User: The target is the CRISPR system Cms protein Csm2 from Desulfovibrionaceae.

Target sequence: MIRYYTDKGTIDPELVDGQALKVARQLVVRYNDRIDQRNSIKSSQLRKFYGDVKSLELTWSNQQKSDAAFLGILPQIKMLKAKVAYAKGRGVVTHYFAQWIGDNVDQISKPDDFKAFLLHFEAVVGFCYGEGLKD

Starting nanobody: QVQLVESGGGSVQAGGSLRLSCAASGYTFSDAVVAWFRQAPGKGDERVAVIIVRHGATNYADSVKGRFTISQDNAKNTVYLQMNSLKPEDTALYYCASISLESPPLGQMNWGQGTQVTVSS

A model of the two together, with the target as the first chain:
């Protein structure tokens, strides 16, 4: 389970480090030192979903990241579960990717949760490319 | 246009050190993920190290952990790979790659030309 906060209520530094690395290694799966293309996330799908999340951040930022603006985008954040379930049903994303998106979205109810998710997702994408993910 | 230029390669004796540089231009450095890869003769590419510039998170291949350190100099838009306790099996063409995280969809992966590292027994 991804942990967003320390016991002190601050963003957990591991969210962008060890936790993100573990996720990236499950998204970019290796077999005999080669990327297992069948069991790894496709770069195009990773970019698509990351882009969706960044677009929601931009919408929120255009309204000064206010709490009221957050309530306006929260339904669209929750719709990411439906989007990834559809992509999974079409066979274009892995089971692990769909589960990971769903688990994160389930944790998002307030602005700080979305900020934590944004940081986590950014680090996961970075580590996926660091693992050698290619188009 | 994104450009990556590696430098700092050369020949050293086993146990020696080298510092590689990856100088980047053509994109906002703070948005970058920069990774070092290496290719030894007759082998495929090996992931060596990665740094996420915005928040400084790093990761290393097990084969280099504890010996190599990746770091960044934001003023020079440069990522370094400090290679200590070098072994003959570290001999390879080392190259850097980068991608920007800020532009959805993600920017293309960009590759440098590489710099040769040779470690003698």
């Amino acid at each position: 389970m991804i942990r967003y906060y320390t016991d002190k209520g601050t963003i957990d530094p591991e969210l962008v480090d060890g936790q993100a690395l573990k996720v990236a290694r499950q998204l970019v799966v290796r077999y005999n030192d080669r990327i297992d293309q069948r069991n790894s996330i496709k770069s195009s799908q990773l970019r698509k979903f990351y882009g969706d999340v960044k677009s929601l951040e931009l919408t929120w930022s255009n309204q000064q990241k206010s709490d009221a603006a957050f309530l306006g985008i929260l339904p669209q954040i929750k719709m990411l579960k439906a989007k990834v379930a559809y992509a999974k049903g079409r066979g274009v994303v892995t089971h692990y990717f769909a589960q990971w998106i769903g688990d994160n979205v389930d944790q998002i109810s307030k602005p700080d949760d979305f900020k934590a998710f944004l940081l986590h997702f950014e680090a996961v994408v970075g580590f996926c490319y660091g693992e050698g993910l290619k188009d | 246009q994104v450009q990556l230029v590696e430098s700092g390669g050369g020949s050293v004796q086993a146990g020696g050190s080298l510092r590689l540089s990856c100088a980047a231009s053509g994109y906002t450095f703070s948005d970058a993920v920069v990774a070092w890869f290496r290719q030894a003769p007759g082998k495929g590419d090996e992931r060596v190290a990665v740094i996420i510039v915005r928040h400084g998170a790093t990761n290393y291949a097990d084969s280099v952990k504890g010996r190599f350190t990746i770091s960044q100099d934001n003023a020079k838009n440069t990522v370094y790979l400090q290679m200590n306790s070098l072994k003959p099996e570290d001999t390879a063409l080392y190259y850097c790659a980068s991608i920007s995280l800020e532009s959805p969809p993600l920017g293309q992966m960009n590759w440098g030309q590489g710099t040769q590292v040779t470690v003698s027994s």

All structures and binding outcomes here are computed predictions, not laboratory measurements.

What do V33Q, T58H and P104K do together? In the sequentially numbered nanobody, V33 rests on target G126, T58 grazes target D17 and F127, and P104 has no lasting contact.

Model: Predicted affinity is much lower, and no reliable binding pose emerges. Glutamine may crowd target G126, but any of the three mutations could be responsible.

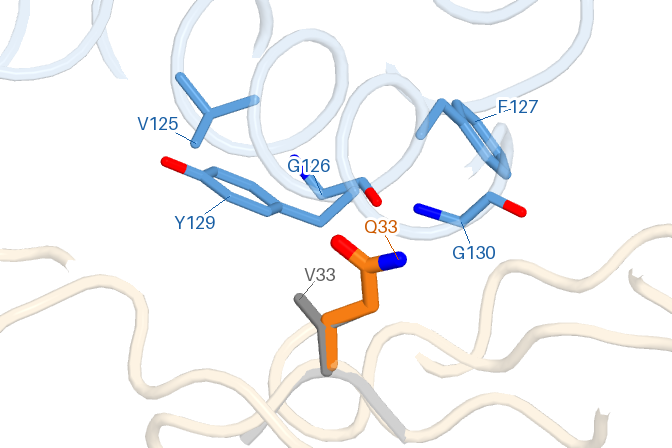
V33Q is overlaid on the earlier pose, with the old side chain gray, the new one orange, and target residues, including G126, blue. Dashes in these pictures mark polar contacts in a single prediction; the text goes by what most predictions agree on, which may be fewer bonds.

User: What about A35N, N59R and L101W? A35 brushes target G130, and N59 lies against target L21 and F127. L101 contacts target E122 and V125 and makes a backbone hydrogen bond to target Y50.

Model: The predicted loss is large, with no convincing complex. All three side chains grow, so crowding is plausible.

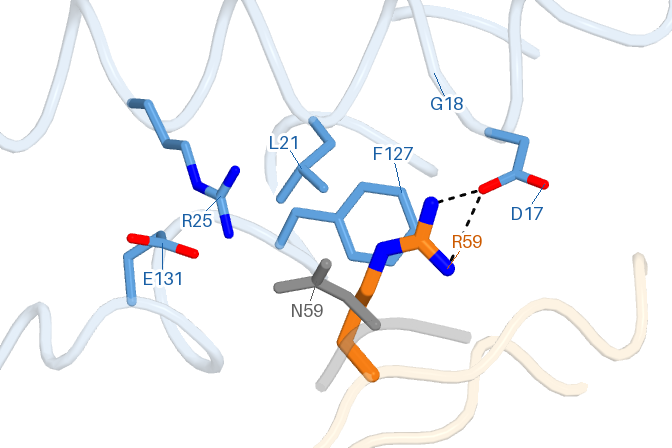
N59R is shown with target L21, R25 and F127.

User: And L101G with L106G? L101 has those same contacts, while L106 leans on target R47 and Y50.

Model: The predicted effect is strongly negative, leaving the nanobody's placement uncertain. The glycines probably sacrifice packing and loosen CDR3.

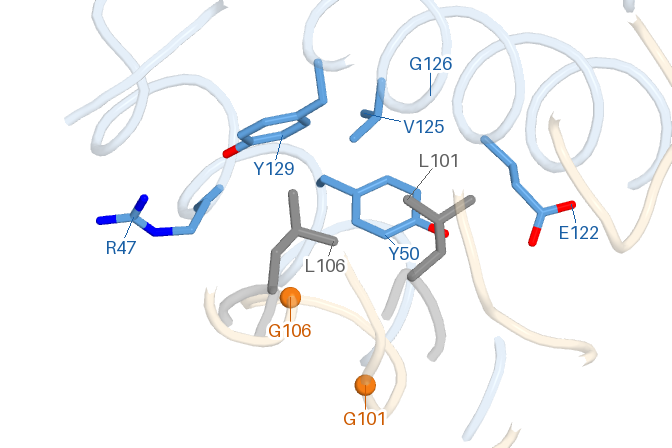
L101G and L106G are overlaid on the earlier pose near target R47, Y50 and V125.

User: How do I99V and L101M fare? In CDR3, I99 touches target Y129, and L101 meets target Y50, E122 and V125.

Model: Predicted affinity is higher, making this mutant the incumbent. Both positions keep their contacts, M101 adds packing against target Y50, and binder G107 gains a backbone hydrogen bond to target Y129. Flexible methionine may fit better, though neither mutation is tested alone.

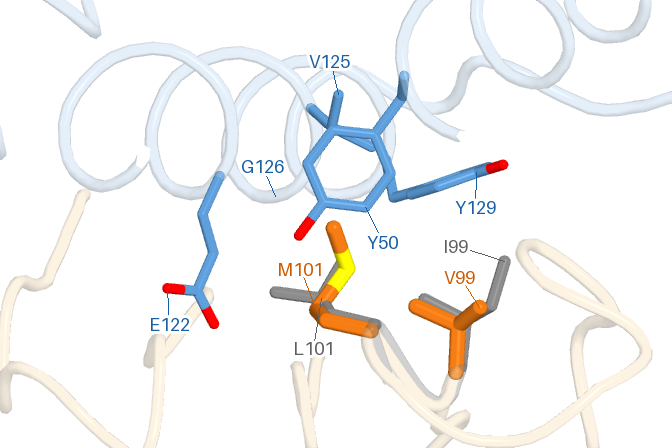
I99V and L101M appear with target Y50, V125 and Y129.

User: What does L106R do? L106 now lies against target Y50 and has a backbone hydrogen bond to target R47.

Model: It brings a large predicted loss and no dependable pose. In this version of the loop, leucine's packing may be hard to spare, and arginine could repel target R47.

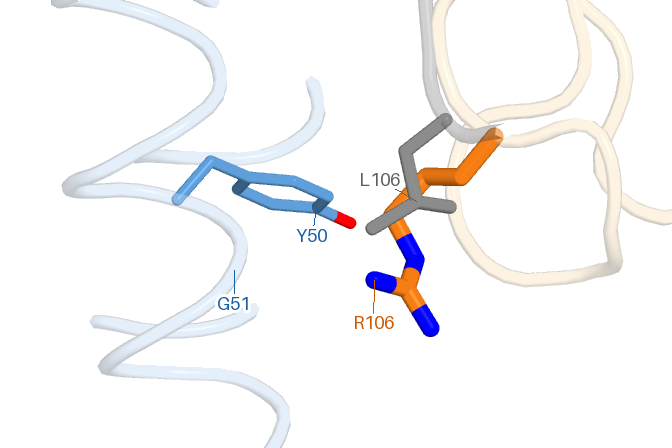
L106R is overlaid on the earlier pose beside target Y50 and G51.

User: What about N59D with L106N? N59 touches target L21 and F127, and L106 meets target R47 and Y50.

Model: Predicted affinity is far lower. N106 has no stable contact. D59 keeps target L21 and forms a salt bridge with target R25, but loses target F127 and sits near target E131. Lost packing and repulsion between the acids probably outweigh the bridge.

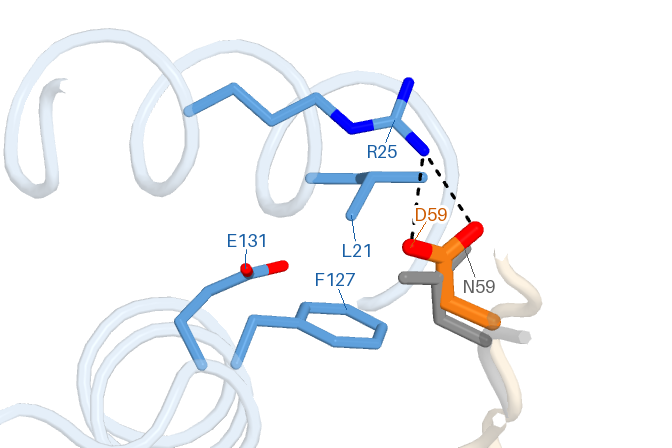
N59D appears among target L21, R25, F127 and E131.

User: And H55W, N59F and G107W? H55 touches target V16 and L119 and hydrogen-bonds to target E122. N59 contacts target L21 and F127, while G107 has its backbone bond to target Y129.

Model: The predicted effect is sharply negative, with no trustworthy pose. Three bulky rings may be too much, but the blame cannot be divided.

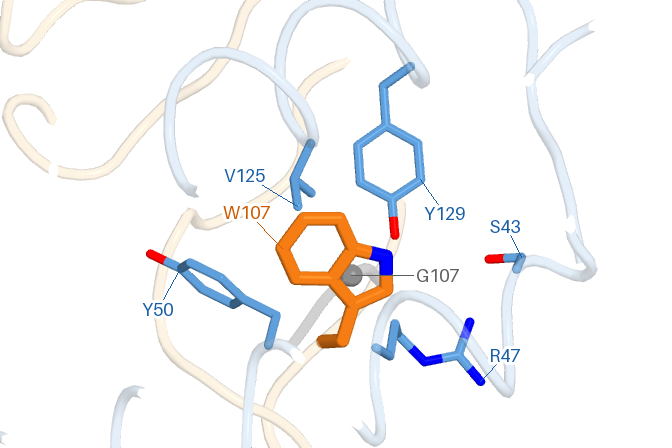
G107W is overlaid on the earlier pose near target R47, Y50 and Y129.

User: How about V33Y, V50T and G107D? V33 meets target G126, V50 covers target F127 and G130, and G107 bonds to target Y129.

Model: This mutant shows a large predicted loss and cannot be placed reliably. The target's glycines offer a close-fitting helix face that may suit valine better than bulky tyrosine or polar threonine, though G107D could also contribute.

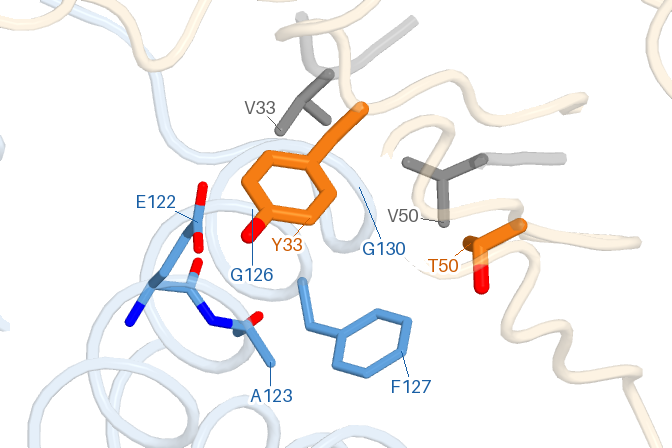
V33Y and V50T are shown with target G126, F127 and G130.

User: What happens with R54D? In CDR2, R54 forms a salt bridge with target E122.

Model: Predicted affinity is much lower, and no clear pose remains. Reversing the charge likely turns attraction to target E122 into repulsion.

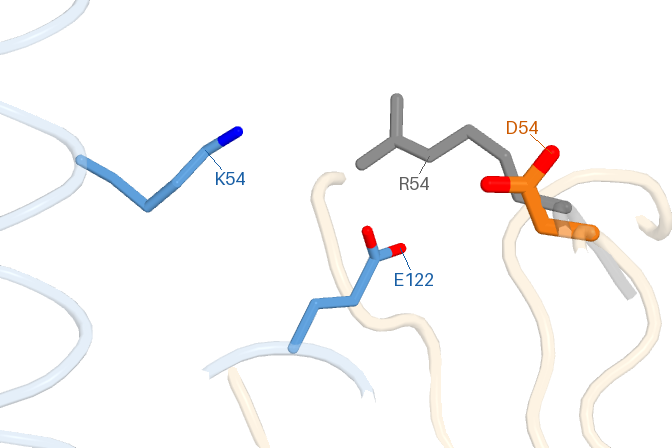
R54D appears with target K54 and E122.

User: And V50N with L106S? V50 sits on target F127 and G130, while L106 contacts target R47 and Y50.

Model: A large predicted loss follows, without a credible complex. Both mutations put polar groups where hydrocarbon meets an aromatic ring, which probably weakens packing.

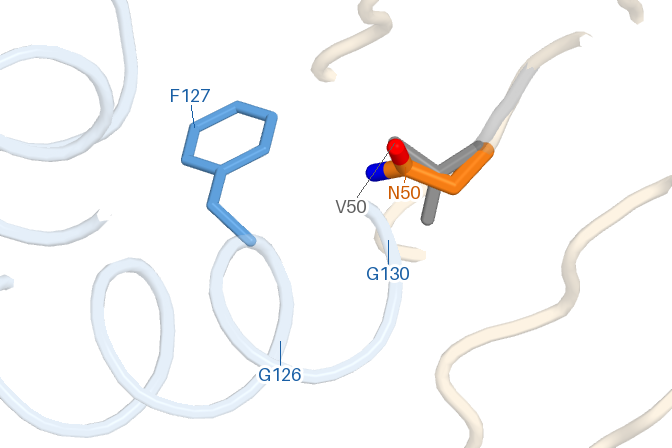
V50N is overlaid on the earlier pose by target F127 and G130.

User: What does L106N do alone, given the leucine's contacts with target R47 and Y50?

Model: The predicted effect is negative. N106 holds neither contact, which likely explains the drop. The loss is milder than with N59D included, suggesting that the aspartate carries its own cost.

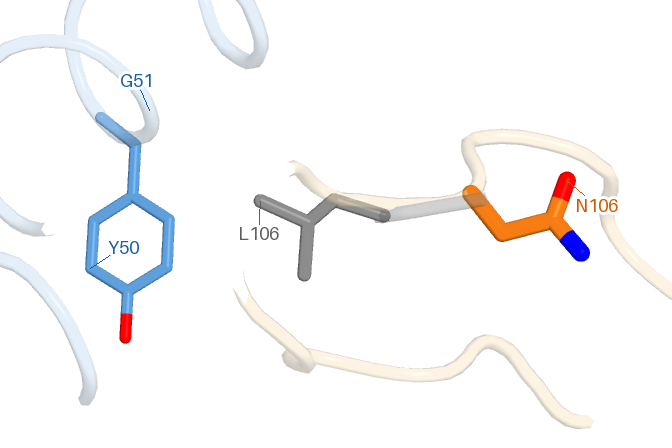
L106N is shown beside target Y50 and G51.

User: What about H55F? In CDR2, H55 rests on target V16 and L119 and hydrogen-bonds to target E122.

Model: Predicted affinity is much higher, and this becomes the incumbent. F55 gives up the hydrogen bond but nestles against target V16, L119, E122 and A123. Nearby, binder R54 and A57 gain packing against target E122 and F127, respectively. This largely nonpolar patch seems to prefer a hydrophobic ring.

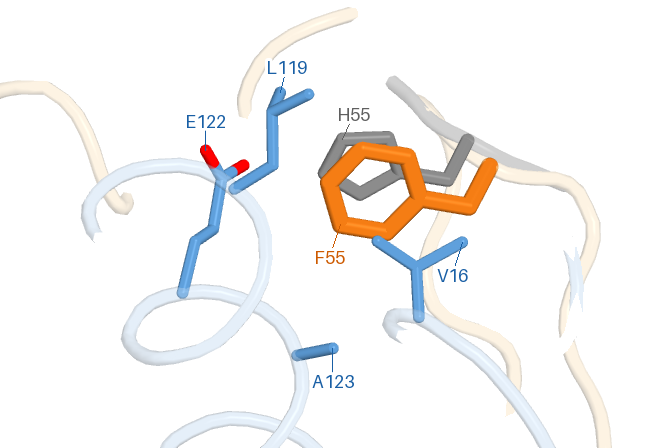
H55F appears with target V16, L119, E122 and A123.

User: How do S100N, P104L and L106R fare? Neither S100 nor P104 has a persistent contact, while L106 now touches target R47, Y50 and V125.

Model: They give a predicted gain, and all three join the incumbent. L104 settles against target R47 and Y50, binder P105 and R106 make backbone hydrogen bonds to target R47, and N100 has no regular partner. L104 may take over the former leucine's packing role, which would explain why L106R is tolerated here, but no single mutation can be credited.

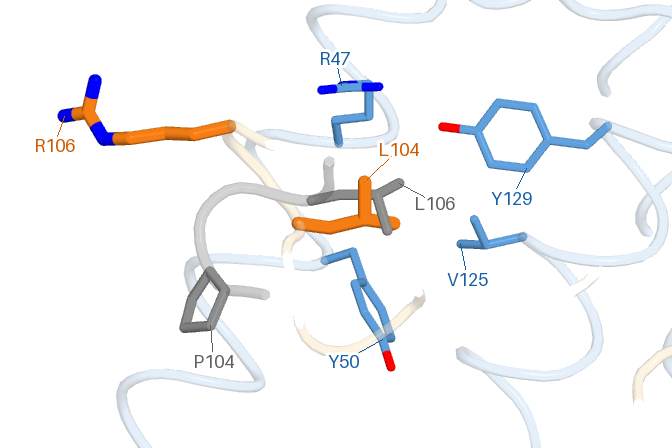
P104L and L106R appear near target R47 and Y50, with the old binder overlaid on the new pose.

User: And N59E with G107V? N59 touches target L21 and F127 and now hydrogen-bonds to target E131. G107 now has a backbone hydrogen bond to target R47.

Model: The predicted effect is strongly negative. E59 keeps its packing and gains a salt bridge to target R25, but loses the hydrogen bond. V107 only grazes target R47, and both it and binder R106 lose their backbone bonds there. An acid may be unwelcome near target E131, or valine may distort the loop.

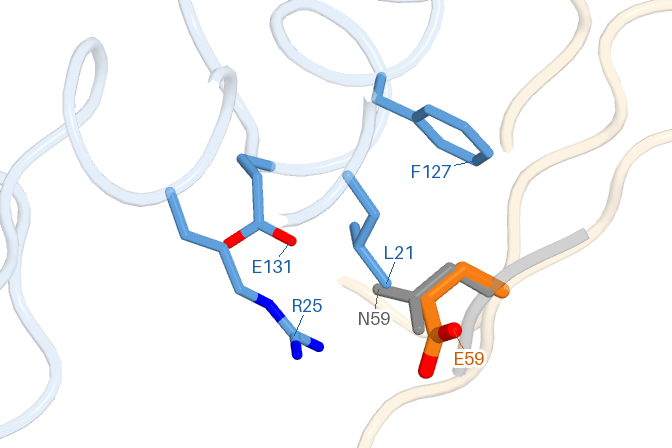
N59E is shown with target L21, R25, F127 and E131.

User: What about F55Y, P105L and G107R? F55 covers target V16, L119, E122 and A123. P105 rests on target R47 and G51, and both P105 and G107 have backbone bonds to target R47.

Model: Predicted affinity is far lower. Y55 keeps its packing and hydrogen-bonds to target E122, but L105 only skims the target. R107 forms a salt bridge with target D135 while lying against the like-charged target R47. Binder D45 and E102 lose salt bridges to target K134 and K54, respectively. A disturbed CDR3 seems the likelier cause, leaving tyrosine's own effect unknown.

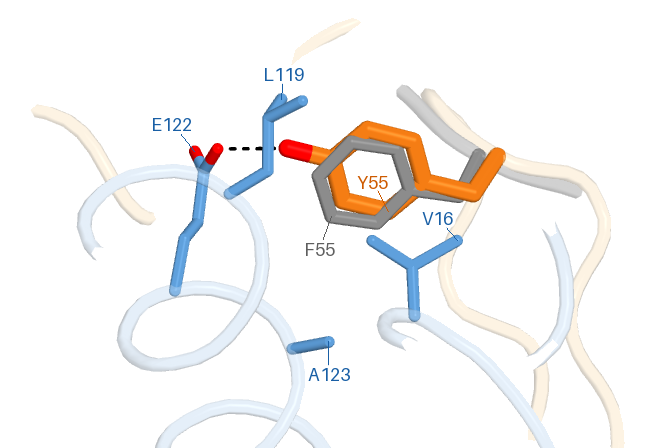
F55Y appears among target V16, L119, E122 and A123.

User: Which design is best overall, and what does this target want?

Model: The incumbent carrying H55F, I99V, S100N, L101M, P104L and L106R is best, with much higher predicted affinity than the start and a confidently modelled interface.

Its sequence is: QVQLVESGGGSVQAGGSLRLSCAASGYTFSDAVVAWFRQAPGKGDERVAVIIVRFGATNYADSVKGRFTISQDNAKNTVYLQMNSLKPEDTALYYCASVNMESLPRGQMNWGQGTQVTVSS

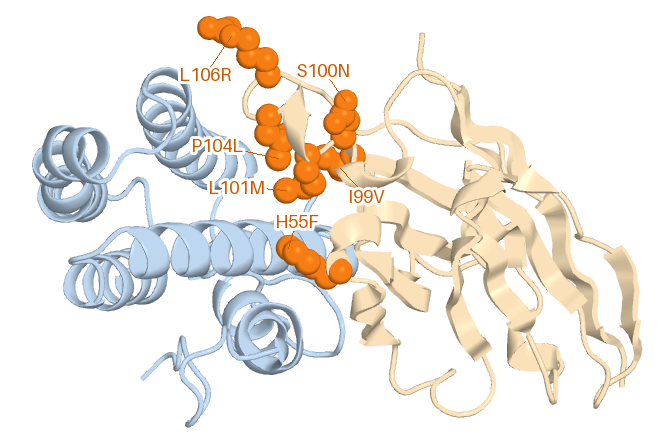
The final complex shows the target in pale blue and the binder in pale orange, with changed side chains as orange spheres.

The predictions favor hydrophobic coverage of the target helix spanning L119 to G130. On the binder, that means phenylalanine at 55, compact valines at 33 and 50, isoleucine at 52, and nonpolar side chains at 99 and 101. They also favor a leucine at binder 104 or 106 against target Y50, and a CDR3 whose P105 and G107 allow backbone bonds to target R47.

Around this core, the favored design pairs binder R54 with target E122, binder E102 with target K54, and neutral binder N59 with target E131. The predictions argue against acids at binder 54 or 59 and against removing the loop's leucine without a substitute. Less certainly, since these mutations come only in combinations, they disfavor bulk at 33, polarity at 50 and replacing G107.